# Editing a nanobody against ribosomal protein uL24

A phenylalanine on a β-strand stood out at this site on the target, bacterial large ribosomal subunit protein uL24. Framework and loop residues of the starting nanobody gathered around its ring. All structures and outcomes here were computed rather than measured, and real binding may differ.

Target sequence: MKIKTGDKVRVITGKEKGKEGAVLQVFPQLERVVVEGINLSTRHLRARSKDAPGQKIRFPAPIHISNVSLISAKSGKSGRVGYKIIEKDGVRTKIRVLRSKGTSEDIE

Starting nanobody: EVQLVESGGGVVQPGGSLRLSCAASGFIFSEVAMYWYRQAAGIERELIASISSTGPIFYVDSVKGRFTISRDNSENTMYLQMNSLRAEDTGLYYCASLVLSRRRGGPPNPYWGQGTLVTVSS

Predicted structure:
Amino acid sequence: MKIKTGDKVRVITGKEKGKEGAVLQVFPQLERVVVEGINLSTRHLRARSKDAPGQKIRFPAPIHISNVSLISAKSGKSGRVGYKIIEKDGVRTKIRVLRSKGTSEDIE
Amino acid sequence: EVQLVESGGGVVQPGGSLRLSCAASGFIFSEVAMYWYRQAAGIERELIASISSTGPIFYVDSVKGRFTISRDNSENTMYLQMNSLRAEDTGLYYCASLVLSRRRGGPPNPYWGQGTLVTVSS
């Protein structure tokens, strides 16, 4: 998946637009990520008994990757994830690049 | 079945230490972020620390510098080392994880342990 655990991202849509954080968890099958401190959902746990009353809990909800942009740890720039192929001693490797304003920056 | 089981709680004096464990089963532990929550009497359960599968660790300010979260992927276990304990640290400590639904395409669900009680009193 384009976004990996440990990446720094910025939210680009919705009410949390502009907030930044590290990716804690990736769900490739859903194209979603959990970002530290962002998109906290309030959940209601039902009361089980008078010793276990109902309550509200804040839990990070996954965000679709289309709603975040990658932030380079090196430059602080944000942009889209692209790829380039590098070759050394006959071995071809695909690495991620950050594409911003017609420029590319290696991020691996 | 996803199961999370906390252990290591007990009674300690202020300034003391405890090490909590969270044993996990029913999912691929090495791919999942893990969370510690605590709940004092009369207040909502609060997130205090998280650890990603590969890197980032997060602490709330009230525990930063005193608590250390860690994980051992070979034993499917997360830990919380609690040092310099204070009376306000008293409460039930829960581990949690966010795990993919068994239904295809369904949202991930939060799962919780039953909690382990930590009491800090003189």
């Amino acid at each position: 998946m384009k976004i990996k655990t440990g990446d720094k991202v910025r939210v680009i849509t919705g009410k949390e637009k502009g907030k930044e954080g590290a990716v804690l968890q990736v769900f490739p099958q859903l194209e979603r990520v959990v970002v530290e401190g962002i998109n906290l959902s309030t959940r209601h746990l039902r009361a089980r008994s008078k010793d276990a009353p109902g309550q509200k809990i804040r839990f990070p909800a996954p965000i679709h990757i289309s709603n975040v942009s990658l932030i380079s740890a090196k430059s602080g720039k944000s942009g889209r994830v692209g790829y380039k192929i590098i070759e050394k001693d006959g071995v071809r490797t695909k690495i991620r690049v950050l594409r911003s304003k017609g420029t590319s920056e290696d991020i691996e | 079945e996803v199961q999370l089981v906390e252990s290591g709680g007990g009674v300690v004096q202020p300034g003391g230490s405890l090490r909590l464990s969270c044993a996990a089963s029913g999912f691929i532990f090495s791919e999942v972020a893990m969370y510690w929550y605590r709940q004092a009497a009369g207040i909502e359960r609060e997130l205090i620390a998280s650890i990603s599968s590969t890197g980032p660790i997060f602490y709330v300010d009230s525990v930063k510098g005193r608590f250390t979260i860690s994980r051992d992927n070979s034993e499917n276990t997360m830990y919380l080392q609690m040092n310099s304990l204070r009376a306000e640290d008293t409460g039930l400590y829960y581990c949690a994880s966010l795990v993919l639904s068994r239904r295809r395409g369904g949202p991930p669900n939060p799962y919780w342990g039953q909690g382990t009680l930590v009491t800090v009193s003189s």

Numbering ran sequentially along each chain, without an antibody scheme, making that ring target Phe59. Every edit was to the nanobody, and each mutant was built on and compared with the best design so far, called the reference.

## Ala33→Ser, Ser52→Phe and Gly105→Tyr

With Ala33→Ser, Ser52→Phe and Gly105→Tyr, predicted affinity was far lower. In the reference, Ala33 in CDR1 lay against target Leu24 and Gln25, Ser52 in CDR2 met the same leucine, and Gly105 in CDR3 grazed target Leu30. The mutant could not be placed reliably, leaving the responsible edit unclear.

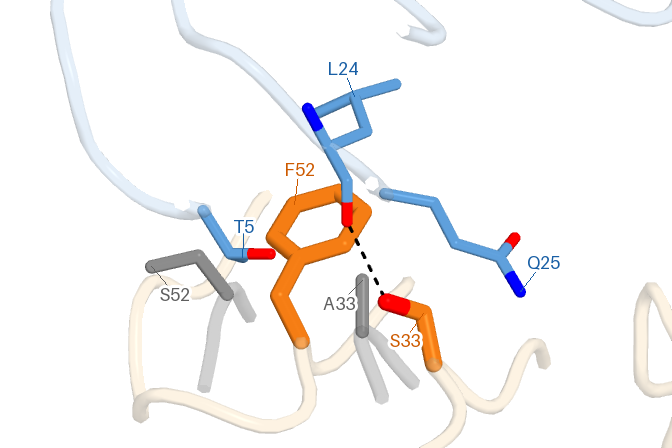
Ala33→Ser and Ser52→Phe are shown with old side chains gray, new ones orange, and target Thr5, Leu24 and Gln25 blue. Throughout, dashed lines are the polar contacts of just the one model drawn; the text follows the consensus of the predictions, so the two can differ.

## Ser52→Ile

Ser52→Ile alone was predicted to impair binding severely. Serine had rested against target Leu24, but isoleucine gave no trustworthy complex. Although a hydrophobic side chain often suits a leucine neighbour, this position probably lacked room for one so large.

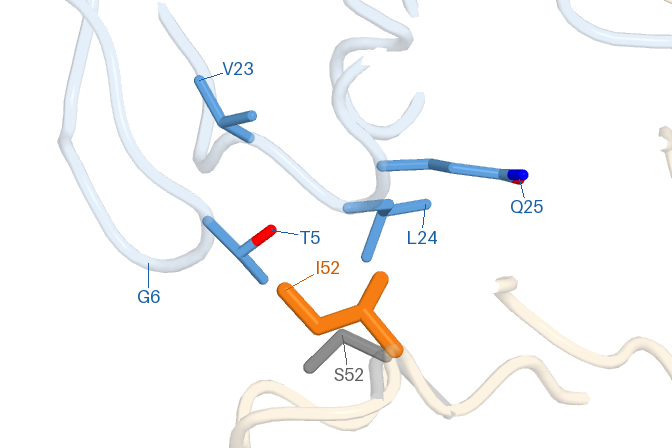
Ser52→Ile is overlaid on the reference pose beside target Thr5, Leu24 and Gln25.

## Ala33→Ser and Phe58→His

Ala33→Ser with Phe58→His raised predicted affinity, and this mutant became the reference. Ser33 stayed against target Gln25 and hydrogen-bonded to the target's Leu24 backbone. In CDR2, His58 kept phenylalanine's contact with target Glu36 and also reached Leu24.

Binder Tyr35, Arg45 and Ser52 gained hydrogen bonds to target Gln25, Gln55 and Thr5, respectively, while binder Tyr37 lost its bond to the target's Arg58 backbone. Adding polarity with little change in size plausibly suited this partly polar surface, though neither edit was tested alone.

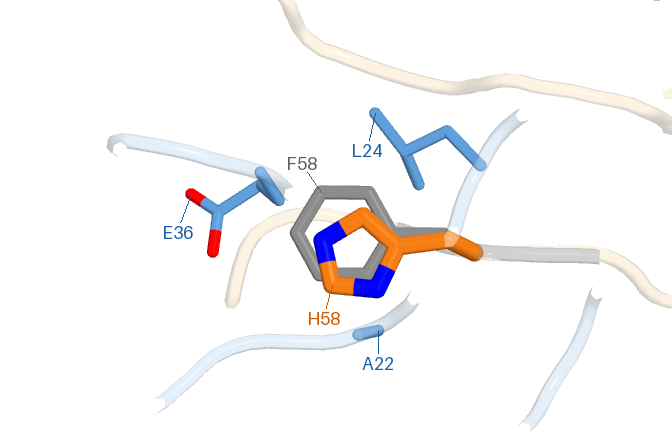
Phe58→His appears near target Ala22, Leu24 and Glu36, with the old binder overlaid on the new pose.

## Ser50→Leu, Ser52→His and Pro56→Gln

The CDR2 edits Ser50→Leu, Ser52→His and Pro56→Gln had a strongly negative predicted effect. Leu50 made fuller contact with target Leu24, and Gln56 bonded to the target's Thr5 backbone. However, His52 and binder Thr54 lacked the reference's hydrogen bonds to that threonine, and binder Ser33 lost its backbone bond. The added bulk may have displaced the loop.

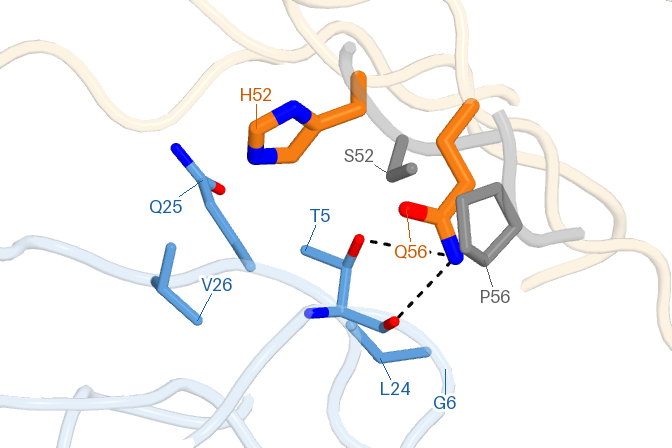
Ser52→His and Pro56→Gln are drawn with target Thr5, Gly6 and Leu24.

## Ser33→Ala and Pro56→Asn

The mutant carrying Ser33→Ala and Pro56→Asn was predicted to bind worse. Ala33 bonded through its backbone to target Gln25 but gave up serine's bond to target Leu24. Asn56 only skimmed the surface, whereas proline had sat against target Thr5 and Gly6. Either loss could have mattered.

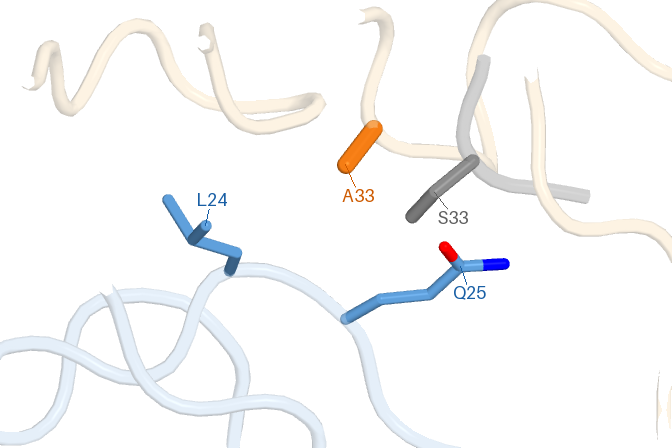
Ser33→Ala is shown beside target Leu24 and Gln25.

## Ser52→Gln, Leu100→Met and Gly106→Trp

Combining Ser52→Gln, Leu100→Met and Gly106→Trp gave a far inferior design by the score. Gln52 still bonded to target Thr5, and Trp106 in CDR3 reached target Arg32 and Pro62. Met100, also in CDR3, kept target Phe27 but dropped leucine's contacts with Gln29 and Leu30. Binder Ser33 and Thr54 again lost hydrogen bonds, consistent with crowding at position 52, although the other edits may have contributed.

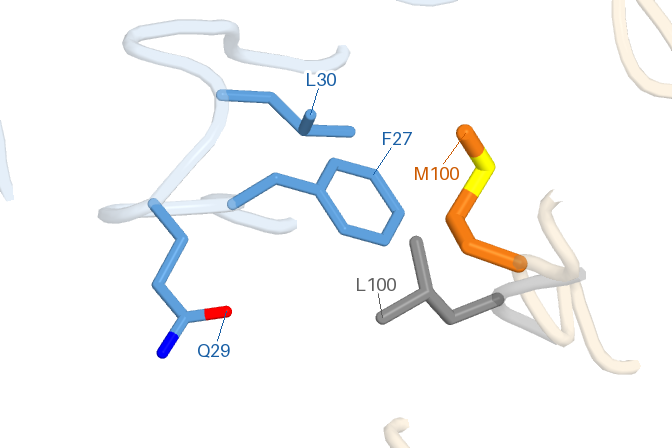
Leu100→Met appears with target Phe27, Gln29 and Leu30.

## Ser33→Ala and Arg104→Gly

Predicted affinity was lower after Ser33→Ala and Arg104→Gly. Position 104 in CDR3 had no lasting target contact in either form. Alanine again lacked the bond to target Leu24, and binder Tyr35 and Ser52 lost hydrogen bonds too. This pointed to the Ser33 hydroxyl as useful, though glycine might also have loosened CDR3.

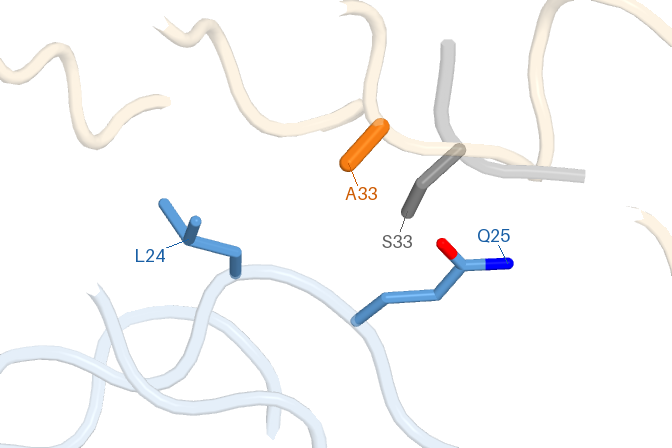
Ser33→Ala is drawn next to target Leu24 and Gln25.

## Pro108→Leu and Pro110→Tyr

Pro108→Leu and Pro110→Tyr in CDR3 left predicted binding about the same and were not kept. Leu108 covered target Phe27, Leu30 and Pro62 as proline had, suggesting that either nonpolar side chain suited this patch. Tyr110 remained on target Phe59 but lost contact with target Arg43.

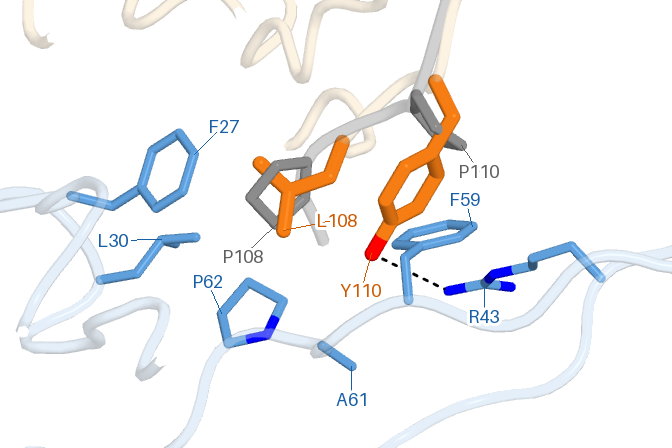
Pro108→Leu and Pro110→Tyr are shown with target Phe27, Leu30, Arg43, Phe59 and Pro62.

## Pro110→Asp

Pro110→Asp was predicted to improve binding and entered the reference. Aspartate preserved proline's contacts with target Arg43 and Phe59 while adding a salt bridge to the arginine. With no other edit present, that pairing of opposite charges was the likeliest explanation.

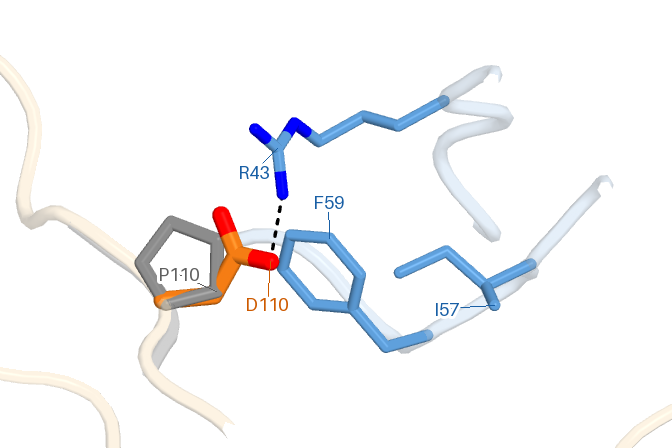
Pro110→Asp appears beside target Arg43, Ile57 and Phe59.

## Ser33→Arg, Tyr35→Glu and Leu100→Val

Together, Ser33→Arg, Tyr35→Glu and Leu100→Val lowered predicted affinity sharply. No dependable complex emerged to explain why. In the reference, Ser33 and Tyr35 of CDR1 had bonded to target Leu24 and Gln25, and Leu100 had covered target Phe27, Gln29 and Leu30. Charged side chains may have been poor partners for the uncharged stretch facing CDR1.

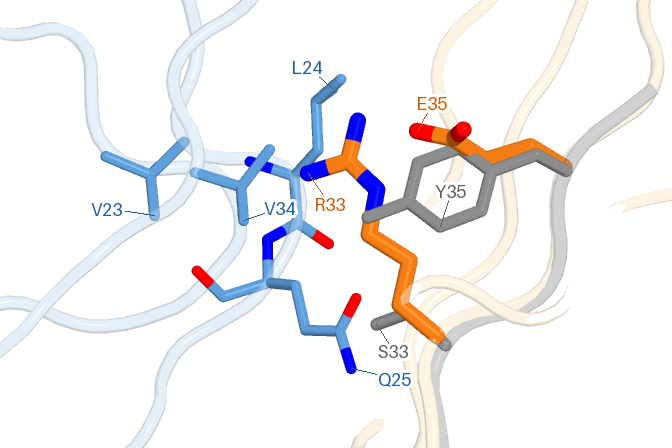
Ser33→Arg and Tyr35→Glu are overlaid on the reference pose near target Leu24, Gln25 and Val34.

## Leu100→Tyr

The predicted effect of Leu100→Tyr was roughly neutral, so leucine stayed. Tyrosine touched the same target residues, Phe27 and the helical Gln29 and Leu30. The position apparently had room for a ring but gained nothing from it.

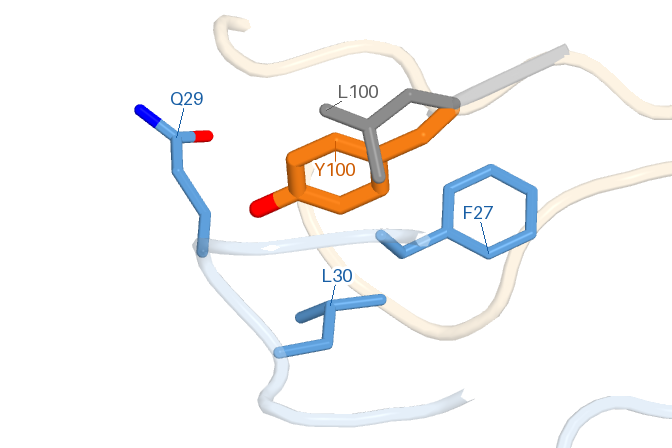
Leu100→Tyr is drawn with target Phe27, Gln29 and Leu30.

## Thr54→His, Pro56→Tyr and Leu98→Asp

With Thr54→His, Pro56→Tyr and Leu98→Asp, the nanobody was predicted to bind far worse, and its placement became uncertain. Thr54 and Pro56 had both engaged target Thr5, while Leu98 in CDR3 had lain against target Phe27 and Pro62. A charge on that hydrophobic patch and crowding in CDR2 were both plausible causes.

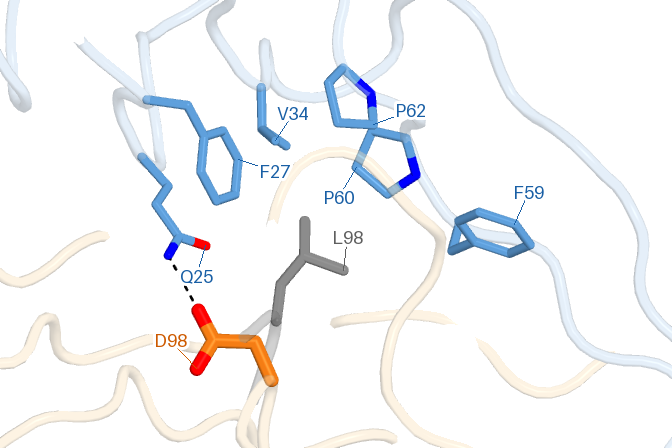
Leu98→Asp is shown among target Gln25, Phe27, Phe59 and Pro62.

## Val32→Asn, Pro56→Leu and Leu100→Trp

Val32→Asn, Pro56→Leu and Leu100→Trp made an inferior mutant by the score. Each position kept its partners: Asn32 in CDR1 brushed target Gln25, Leu56 met target Thr5, and Trp100 covered leucine's patch. Binder Ser52 and Thr54, however, lost their hydrogen bonds to target Thr5, perhaps displaced by the nearby Leu56.

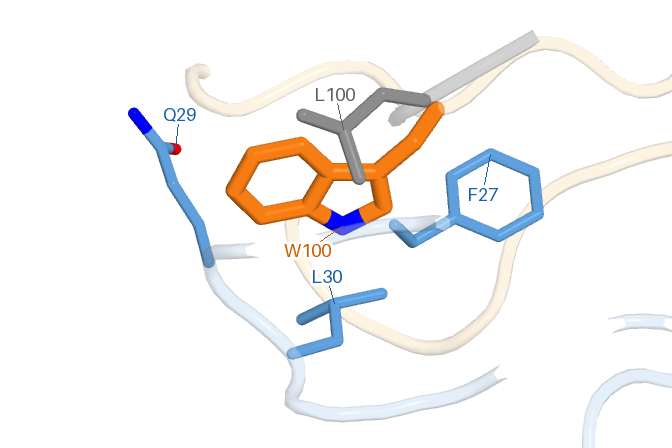
Leu100→Trp appears beside target Phe27, Gln29 and Leu30.

## Tyr35→Asp

On its own, Tyr35→Asp made predicted affinity much lower. Tyrosine had touched target Leu24 and hydrogen-bonded to Gln25, whereas aspartate made no persistent contact. Beyond those losses, the likely cost was an unpaired negative charge partly shielded from water.

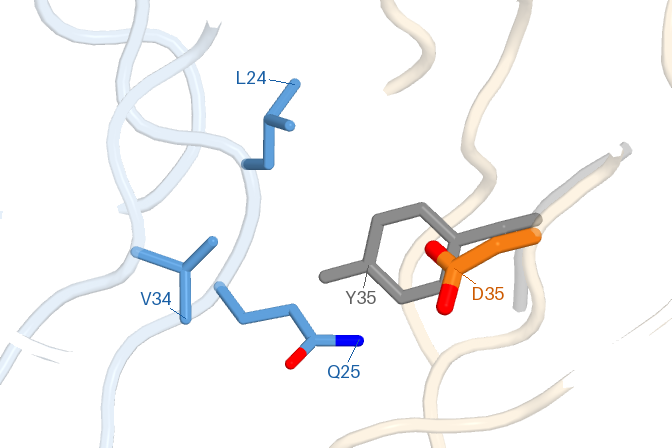
Tyr35→Asp is drawn with target Leu24, Gln25 and Val34.

## Pro56→Leu and Leu98→Tyr

Pro56→Leu with Leu98→Tyr was predicted to impair binding greatly. Tyr98 kept its backbone bond to target Gln25, traded target Pro62 for Val34 and Phe59, and bonded to the target's Pro60 backbone. Leu56 still touched target Thr5, but binder Ser52 and Thr54 again lost their bonds there. The repetition cast suspicion on Leu56, while the larger penalty suggested that Tyr98 also fitted poorly despite its added contacts.

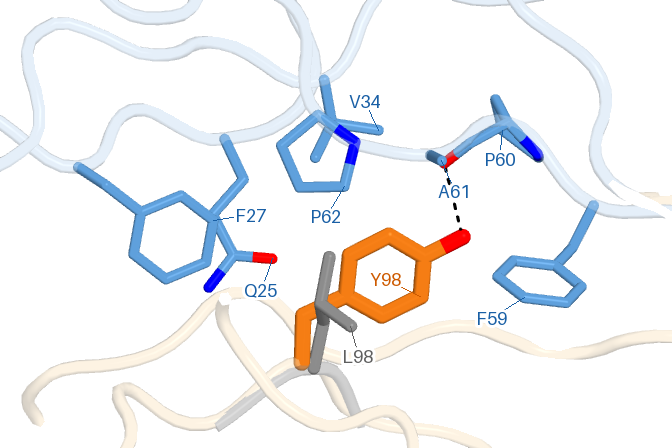
Leu98→Tyr is shown with target Gln25, Phe27, Val34, Phe59 and Pro60.

## Tyr35→Asn, Ser50→Asn and Pro56→Ala

The mutant with Tyr35→Asn, Ser50→Asn and Pro56→Ala was predicted to bind better and became the reference. Asn50 settled against target Leu24, which serine had only grazed, and Ala56 stayed on target Thr5. Binder Glu44 gained a salt bridge to target Lys56, and binder Leu98 reached target Phe59.

Like aspartate, Asn35 lost tyrosine's contacts, which suggested that charge had been the earlier problem. The accompanying edits could also have compensated, so none earned individual credit.

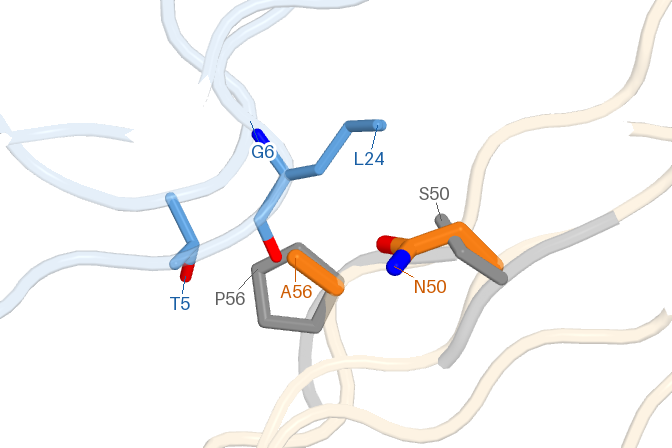
Pro56→Ala and Ser50→Asn appear with target Thr5, Gly6 and Leu24.

## The final design and the target's preferences

That last mutant was the best overall, with far higher predicted affinity than the start. It carried Ala33→Ser, Tyr35→Asn, Ser50→Asn, Pro56→Ala, Phe58→His and Pro110→Asp.

Final nanobody: EVQLVESGGGVVQPGGSLRLSCAASGFIFSEVSMNWYRQAAGIERELIANISSTGAIHYVDSVKGRFTISRDNSENTMYLQMNSLRAEDTGLYYCASLVLSRRRGGPPNDYWGQGTLVTVSS

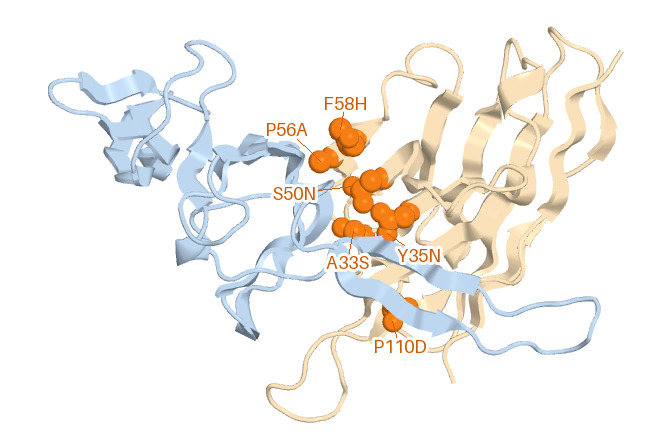
The final complex is shown with the target pale blue, the binder pale orange and side chains differing from the start as orange spheres.

The predictions favored hydrophobic cover over target Phe27, Leu30, Phe59 and Pro62, supplied by binder Leu98, Leu100, Pro108 and Trp112, with tyrosine tolerated at 100. Beside it, Asp110 facing target Arg43 gave the only gain traced to a single edit. Binder Glu44 and Arg45, never edited, added polar links to target Lys56 and Gln55.

Elsewhere, they favored compact hydrogen-bonding residues: Ser33 at the target's Leu24 backbone, Ser52 and Thr54 at target Thr5, and His58 at target Glu36. They disfavored bulk at binder position 52 and negative charge at 35. Less certainly, because those edits came in combinations, they also disfavored residues larger than proline at 56, and aspartate or tyrosine at 98.